The target is an adenine methyltransferase from Nitrobacteraceae: MALHEQCLGATNEWYTPAFVFEAMGETFDEDVSSPGQHVTPWIPALRFITNDSLSLIWKGFIWMNAPFGGRNGLVPWLQKFFDHGDGVALVPDRTSAPWWQVYAPQADAVLFVAPKLKFIGADGNPGTSPAQGTCLFAAGARAVAALKRAASLGLGTLMVPSDQRGTQ

The starting design is a 70-residue minibinder: MKETLIEFWARKDAKRAAAGKPSVYSLDDLTLEELRELLEIAESHRPAGMTPRSQRLQIERLRRLIREKQ

Structure prediction before any mutation:
């Protein structure tokens, strides 16, 4: 039964606002956890994976708004994301969570978004659940450059994990 | 009134489901005519979740894809 592997995170968060993508100044080859183009038509991607994403091969520069409320949690998504190594992921800023502590050091950069994102529409309109604290993980040089641009435009604070390369 | 972005993708999704293909949407799989339709929609309407800058970036990508297919 495939219902347990659906990309519930995008539905639970509703929308990543367009200004996040604008701040990064990027387009993506794949949105790997898409709720469907009819739901999020502003996400700047060439391909959209709406189900069974963990079973597919990801290609190119990817965007991942991982479902943090899904049956399998974030771990399988973050593992695949960093194994892929070329993209930007949006995750809750739950820095004390085991998965955050495992995966954040693997990022080439982390941008802590401020203020908290509101998940309904471009204008942050009423009826929205309380805003969610989030951060962005970069994997690969293109992603790091995107987060640096976003930080320079005020999306949030960029930090780089220390001592992650293991050599000089 | 012209076809909306939602109507465009709903039609494409229905066609792919009827053909038994996975529900993976790719702009690379669109014909030149379909890309031009999508570009016209993108130029005429900005969804609530999109800023003017994001709209411009999306339009430029569609224009590039159209050039590459010609």
């Amino acid at each position: 039964m495939a219902l347990h592997e659906q990309c519930l995170g995008a539905t639970n968060e509703w929308y990543t606002p367009a200004f996040v993508f604008e701040a990064m100044g990027e387009t993506f080859d794949e949105d790997v956890s898409s709720p469907g183009q009819h739901v999020t038509p502003w996400i700047p991607a060439l391909r959209f994976i709406t189900n069974d994403s963990l079973s597919l091969i990801w290609k190119g520069f990817i965007w991942m708004n991982a479902p943090f409320g899904g049956r399998n949690g974030l771990v399988p998504w973050l593992q695949k994301f960093f194994d892929h190594g070329d993209g930007v992921a949006l995750v809750p800023d739950r820095t004390s969570a085991p998965w955050w502590q495992v995966y954040a050091p693997q990022a080439d950069a982390v941008l802590f978004v401020a203020p908290k994102l509101k998940f309904i529409g471009a204008d942050g309109n009423p009826g929205t659940s309380p805003a969610q604290g989030t951060c962005l993980f970069a994997a690969g040089a293109r992603a790091v450059a995107a987060l640096k641009r976003a930080a320079s435009l005020g999306l949030g604070t960029l930090m780089v994990p220390s001592d992650q390369r293991g050599t000089q | 009134m012209k076809e909306t972005l939602i109507e465009f993708w709903a039609r494409k999704d229905a066609k792919r489901a009827a053909a038994g293909k996975p529900s993976v949407y790719s702009l690379d799989d669109l014909t030149l005519e379909e890309l031009r339709e999508l570009l016209e929609i993108a130029e005429s309407h900005r969804p609530a979740g999109m800023t003017p800058r994001s709209q411009r970036l999306q339009i430029e990508r569609l224009r590039r894809l159209i050039r590459e297919k010609q």

The site centers on the target's Leu46 to Thr50 segment, which pairs with a short binder strand. The binder's first helix meets target Gln37, His38 and Pro41, while its third helix and the preceding loop reach target Glu22, Pro41, Trp42 and Leu46. All structures and effects on binding here come from computational prediction, not measurement. Each mutant is made from the working design, the best so far, and compared with it.

Q: What does L65V, in the third helix, do?

A: Predicted binding is weaker. Binder Leu65 rests against target Leu46, and with valine the binder cannot be placed reliably. The shorter side chain may fall short of this hydrophobic partner.

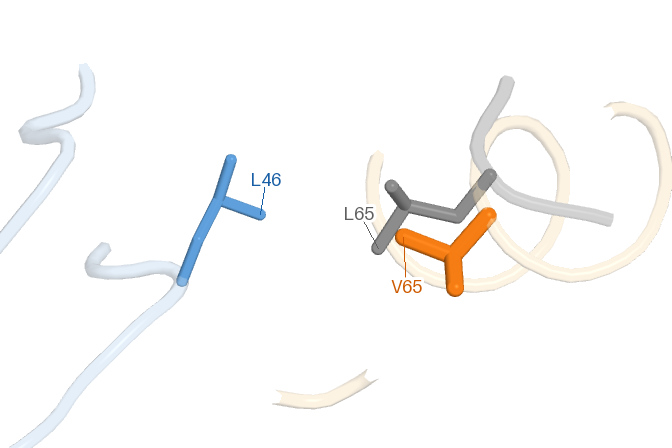
L65V beside target Leu46, with the old side chain gray, the new one orange and the target blue. These views use one predicted model apiece and draw its polar contacts as dashes; the discussion ignores those that don't recur across predictions.

Q: How does W9F+Y25L, in the first helix and the strand, fare?

A: The pair is computed to be unfavorable. Binder Trp9 normally contacts target Gln37 and His38, while Tyr25 lies against target Phe48 and Thr50. The mutant has no dependable modelled arrangement, and either smaller side chain could be responsible.

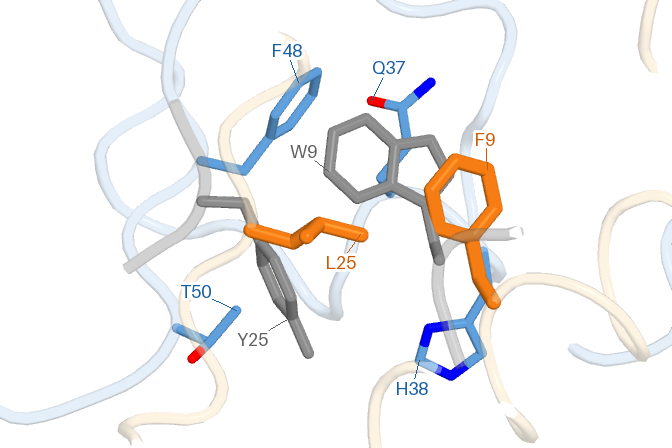
W9F+Y25L with target Gln37, His38, Phe48 and Thr50.

Q: What about W9F+Q58K, in the first and third helices?

A: Predicted binding is weaker. Besides shrinking Trp9, this replaces a glutamine that hydrogen-bonds to the backbone of target Pro41. The resulting complex is uncertain, and the swaps' effects cannot be separated.

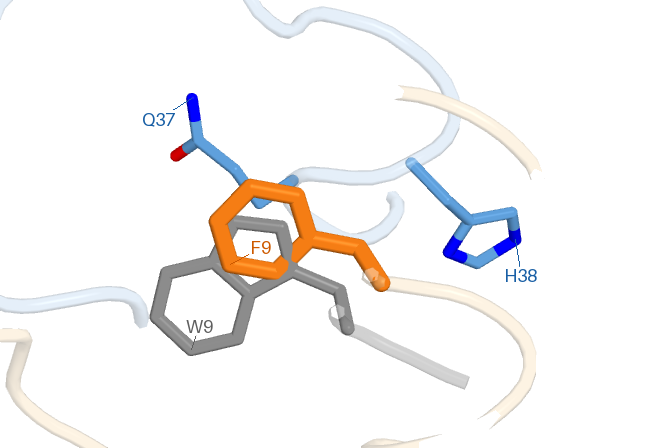
W9F near target Gln37 and His38.

Q: What follows from Y25V, in the strand?

A: Predicted binding is about the same, so tyrosine stays. Valine loses the packing against target Phe48 and Thr50 but keeps the backbone hydrogen bond to Phe48, as suits a strand-favoring residue. Binder Ser23 gains a hydrogen bond to the backbone of target Asn51, perhaps compensating.

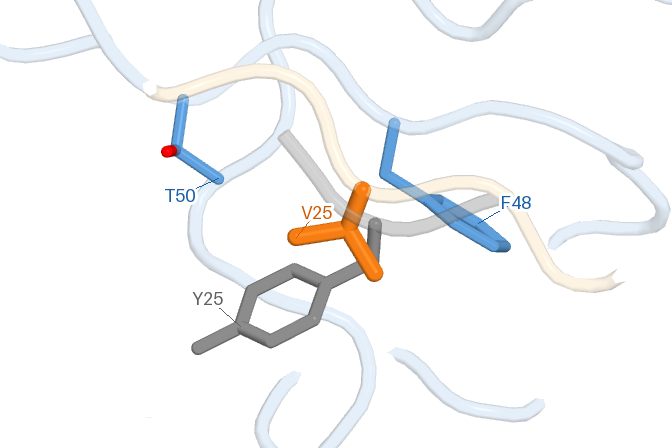
Y25V with target Phe48 and Thr50.

Q: How does L27P+S54A, in a loop and the third helix, turn out?

A: It is computed to be unfavorable, with no clear binding mode. Binder Leu27 touches target Leu46 and shares a backbone hydrogen bond with it, whereas Ser54 only grazes target Ala18 and Glu22. Proline lacks an amide hydrogen and could disrupt backbone pairing, though its effect is not isolated.

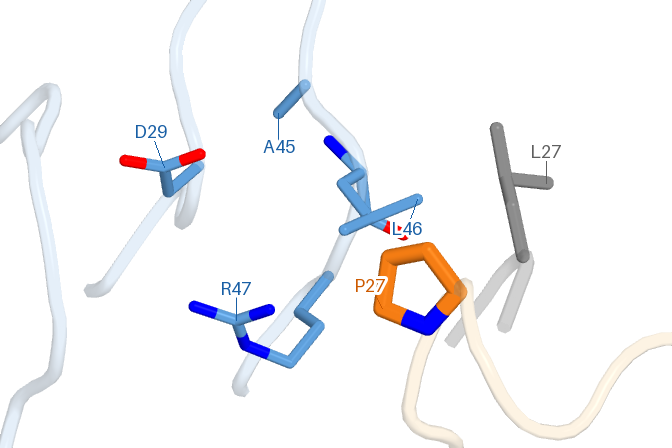
L27P overlaid on the earlier design's pose, near target Ala45, Leu46 and Arg47.

Q: What does A48K+Q58A, in a loop and the third helix, do?

A: Predicted binding is stronger, and both swaps enter the working design. Binder Lys48 reaches target Gly124, whereas alanine had no lasting contact, and Ala58 gives up the hydrogen bond to target Pro41. Elsewhere, binder Trp9 gains a hydrogen bond to target Gln37, and binder Asp28 leaves target Leu46. The longer lysine may widen the interface, but this mutant cannot assign credit.

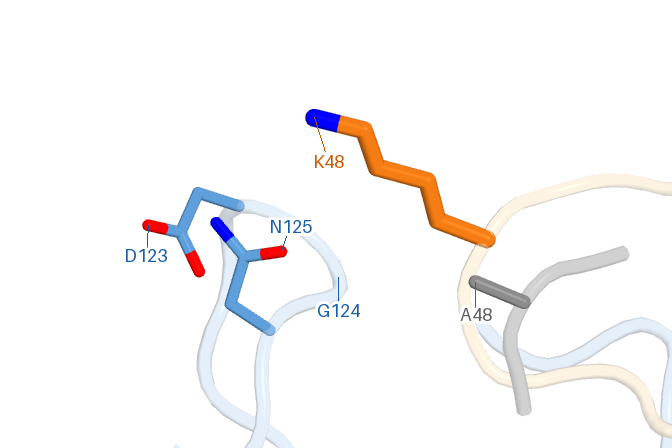
A48K beside target Asp123, Gly124 and Asn125.

Q: What is the effect of L5A, in the first helix?

A: Predicted binding is much weaker. In the working design, Leu5 nestles against target His38 and Pro41. Alanine probably leaves those rings uncovered, and the binder finds no reliable position.

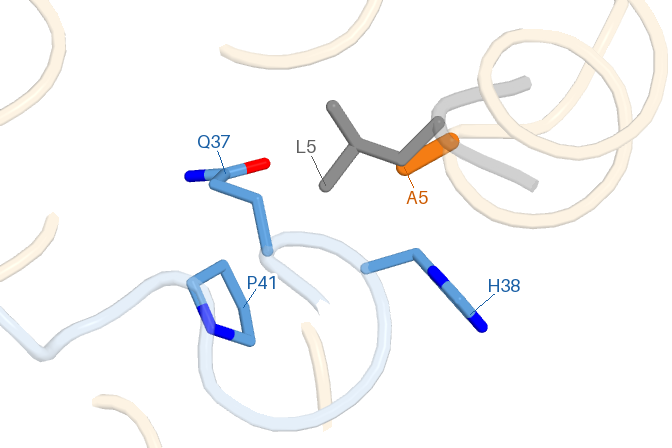
L5A with target Gln37, His38 and Pro41.

Q: How does L27A, just past the strand, fare?

A: It is computed to be strongly unfavorable, and the complex becomes uncertain. Alanine could still make the backbone hydrogen bond with target Leu46, so leucine's hydrophobic contact there appears to matter in itself.

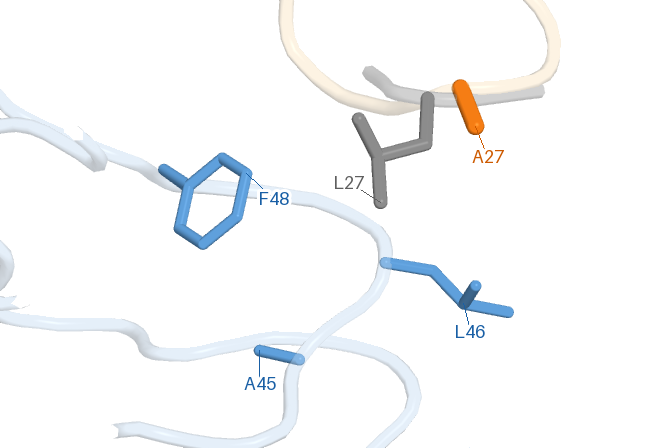
L27A overlaid on the earlier design's pose, near target Ala45, Leu46 and Phe48.

Q: What happens with T51Y, in the loop before the third helix?

A: Predicted binding is far weaker. Binder Thr51 hydrogen-bonds to target Glu22. Tyrosine carries its hydroxyl much farther out on a bulky ring that may not fit, although no trustworthy structure shows this.

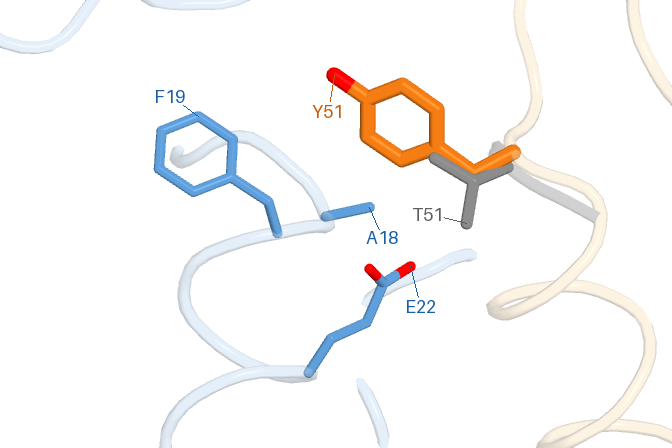
T51Y overlaid on the earlier design's pose, near target Ala18, Phe19 and Glu22.

Q: And R61K, in the third helix?

A: This swap is computed to be highly unfavorable. Binder Arg61 lies against target Pro44, and the mutant has no settled placement. Since the charge is preserved, arginine's reach or flat guanidinium group may be what counts.

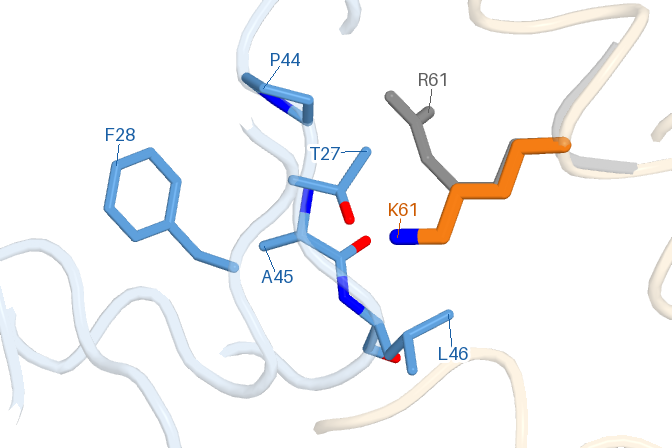
R61K overlaid on the earlier design's pose, near target Thr27, Pro44 and Leu46.

Q: What comes of W9A+Y25L, in the first helix and the strand?

A: Predicted binding is much weaker, with no reliable complex. The binder loses the indole that hydrogen-bonds to target Gln37 and touches His38, along with the ring against target Phe48 and Thr50. Tolerance of valine at position 25 casts suspicion on W9A without proving it responsible.

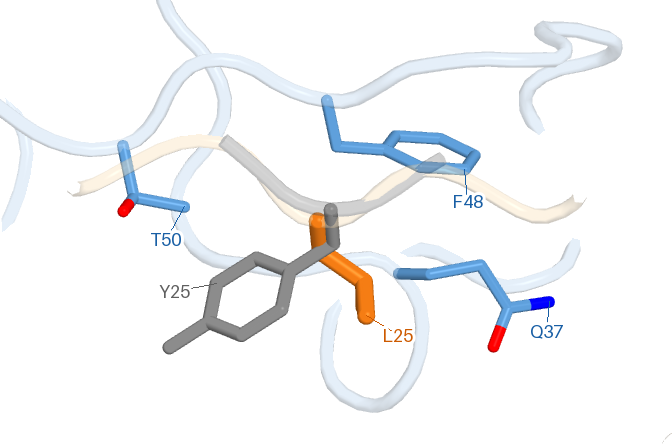
Y25L with target Gln37, Phe48 and Thr50.

Q: How does R53K+L65A, both in the third helix, turn out?

A: The combination is computed to be very unfavorable. Binder Arg53 contacts target Glu22, and binder Leu65 meets target Leu46, but the mutant's placement is unclear. Lost hydrophobic contact would agree with L65V, though R53K may contribute.

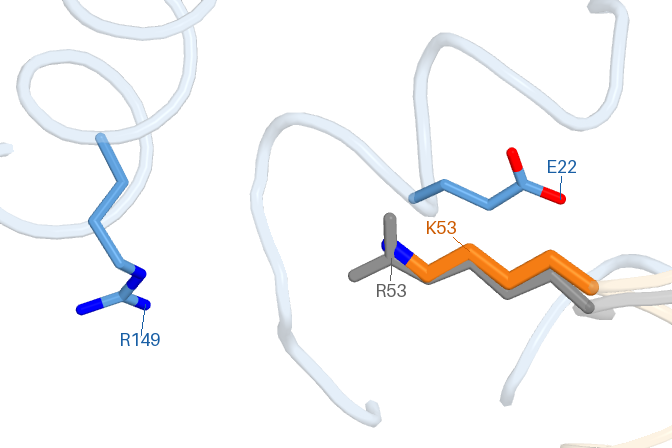
R53K near target Glu22 and Arg149.

Q: What does Y25M, in the strand, do?

A: Predicted binding is stronger, and Met25 is carried forward. It keeps the packing and backbone hydrogen bond with target Phe48, loses Thr50, and newly reaches target Gly36 and Gln37. Its flexible, nonpolar side chain plausibly fits that neighboring surface better.

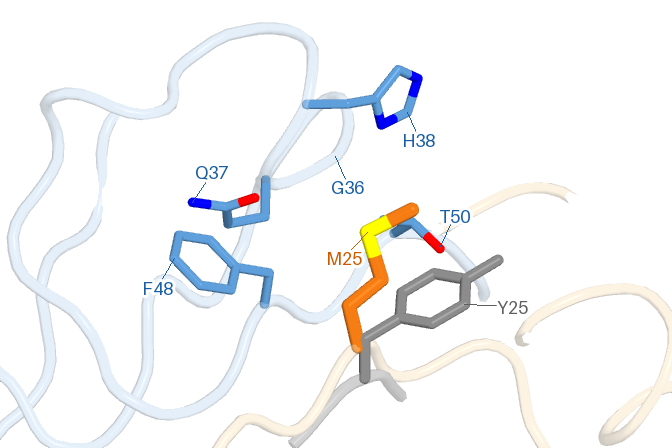
Y25M among target Gly36, Gln37, His38, Phe48 and Thr50.

Q: What about M25F at the same position?

A: It is computed to be roughly neutral, so methionine stays. Phenylalanine retains methionine's contacts and adds target His38 and Thr50 without clear benefit. Both reach target Gly36 and Gln37, unlike tyrosine and valine, suggesting that this patch is the useful one.

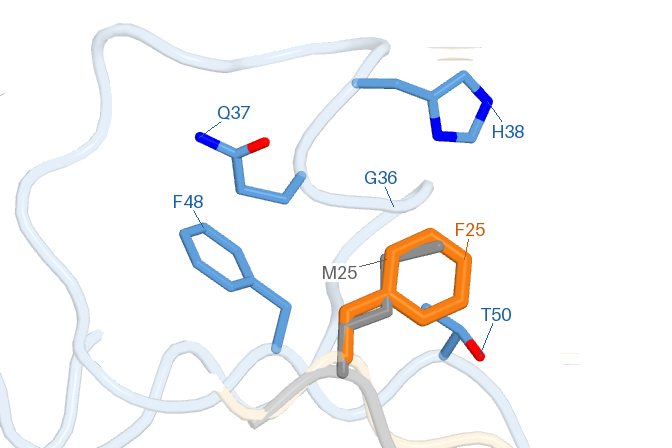
M25F among target Gly36, Gln37, His38, Phe48 and Thr50.

Q: How does L5N, in the first helix, fare?

A: Predicted binding is weaker. Asparagine keeps contact with target His38 but loses Pro41, while binder Met25 picks up target His38. Together with L5A, this suggests that the proline ring needs a sizeable nonpolar partner.

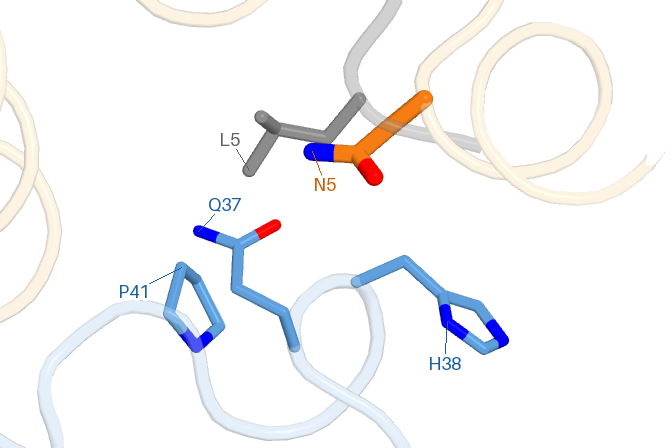
L5N with target Gln37, His38 and Pro41.

Q: What is the effect of S23N, just before the strand?

A: It is computed to be favorable and joins the working design. Asparagine preserves the binder backbone's bonding to target Thr50 and the contact with Asn51, but trades serine's side-chain hydrogen bond to Thr50 for one to the Asn51 backbone. The longer amide may suit that distance better. Nearby, binder Val24 shifts from target Ile49 to Arg47, and binder Met25 exchanges packing against target Phe48 for His38 and Thr50.

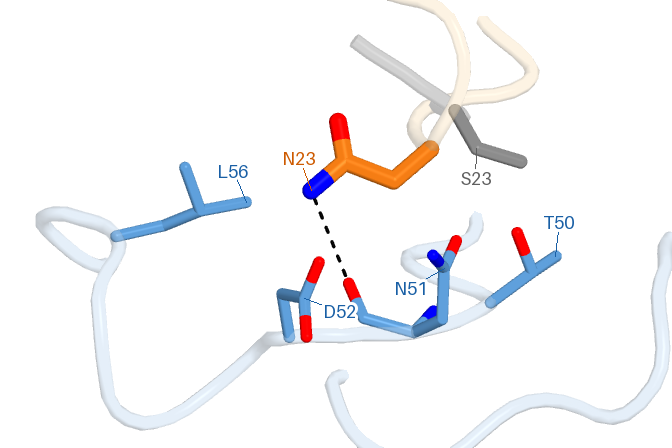
S23N beside target Thr50, Asn51, Asp52 and Leu56.

Q: What happens with A58Q, in the third helix?

A: Predicted binding is essentially unchanged, and alanine stays. Alanine has no persistent contact, and the restored glutamine only brushes target Gln37 and Pro41. This points to Lys48 as the source of the gain from A48K+Q58A, although the design has since changed.

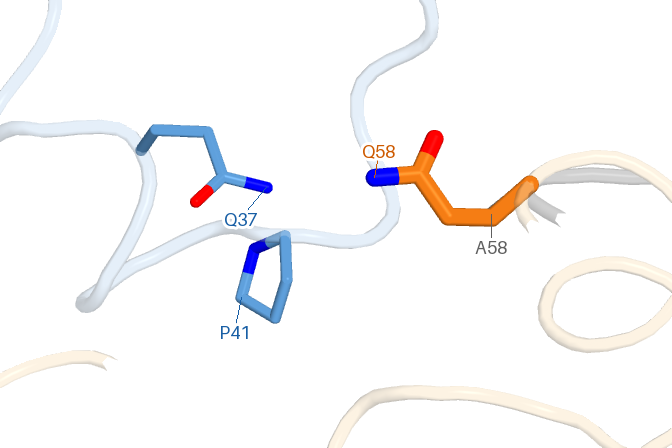
A58Q near target Gln37 and Pro41.

The best design carries S23N+Y25M+A48K+Q58A, with a confidently modelled interface and far stronger predicted binding than the start: MKETLIEFWARKDAKRAAAGKPNVMSLDDLTLEELRELLEIAESHRPKGMTPRSQRLAIERLRRLIREKQ

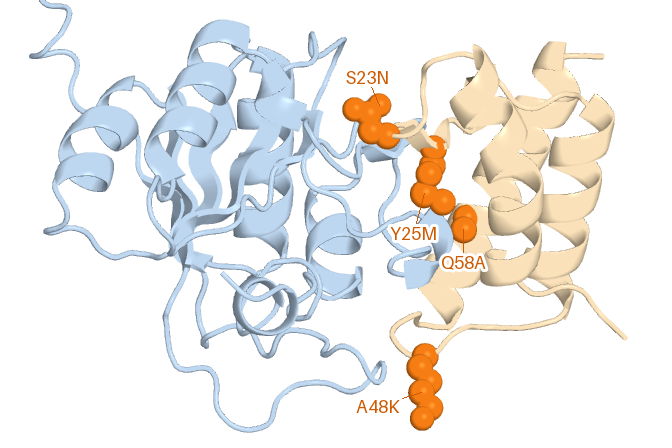
The final complex, with the target pale blue, the binder pale orange and side chains that differ from the start as orange spheres.

Against this target, the predictions favor a binder whose backbone at positions 23, 25 and 27 pairs with target Thr50, Phe48 and Leu46. Along that stretch they prefer asparagine at 23, and methionine or phenylalanine at 25 to reach target Gly36 and Gln37. Leucines appear to anchor the interface, with binder Leu5 against target His38 and Pro41, and binder Leu27 and Leu65 against target Leu46.

They also favor a compact hydrogen-bonding threonine at binder position 51, facing target Glu22, and arginine at 61, facing target Pro44. Binder Trp9 and Lys48 look useful, though both were changed only in pairs, and position 58 accepts alanine or glutamine. The swaps to avoid, by these predictions, are shortening the anchoring leucines, making Leu5 polar, putting a bulky ring at 51, replacing Arg61 with lysine and, probably, interrupting the backbone pairing with proline.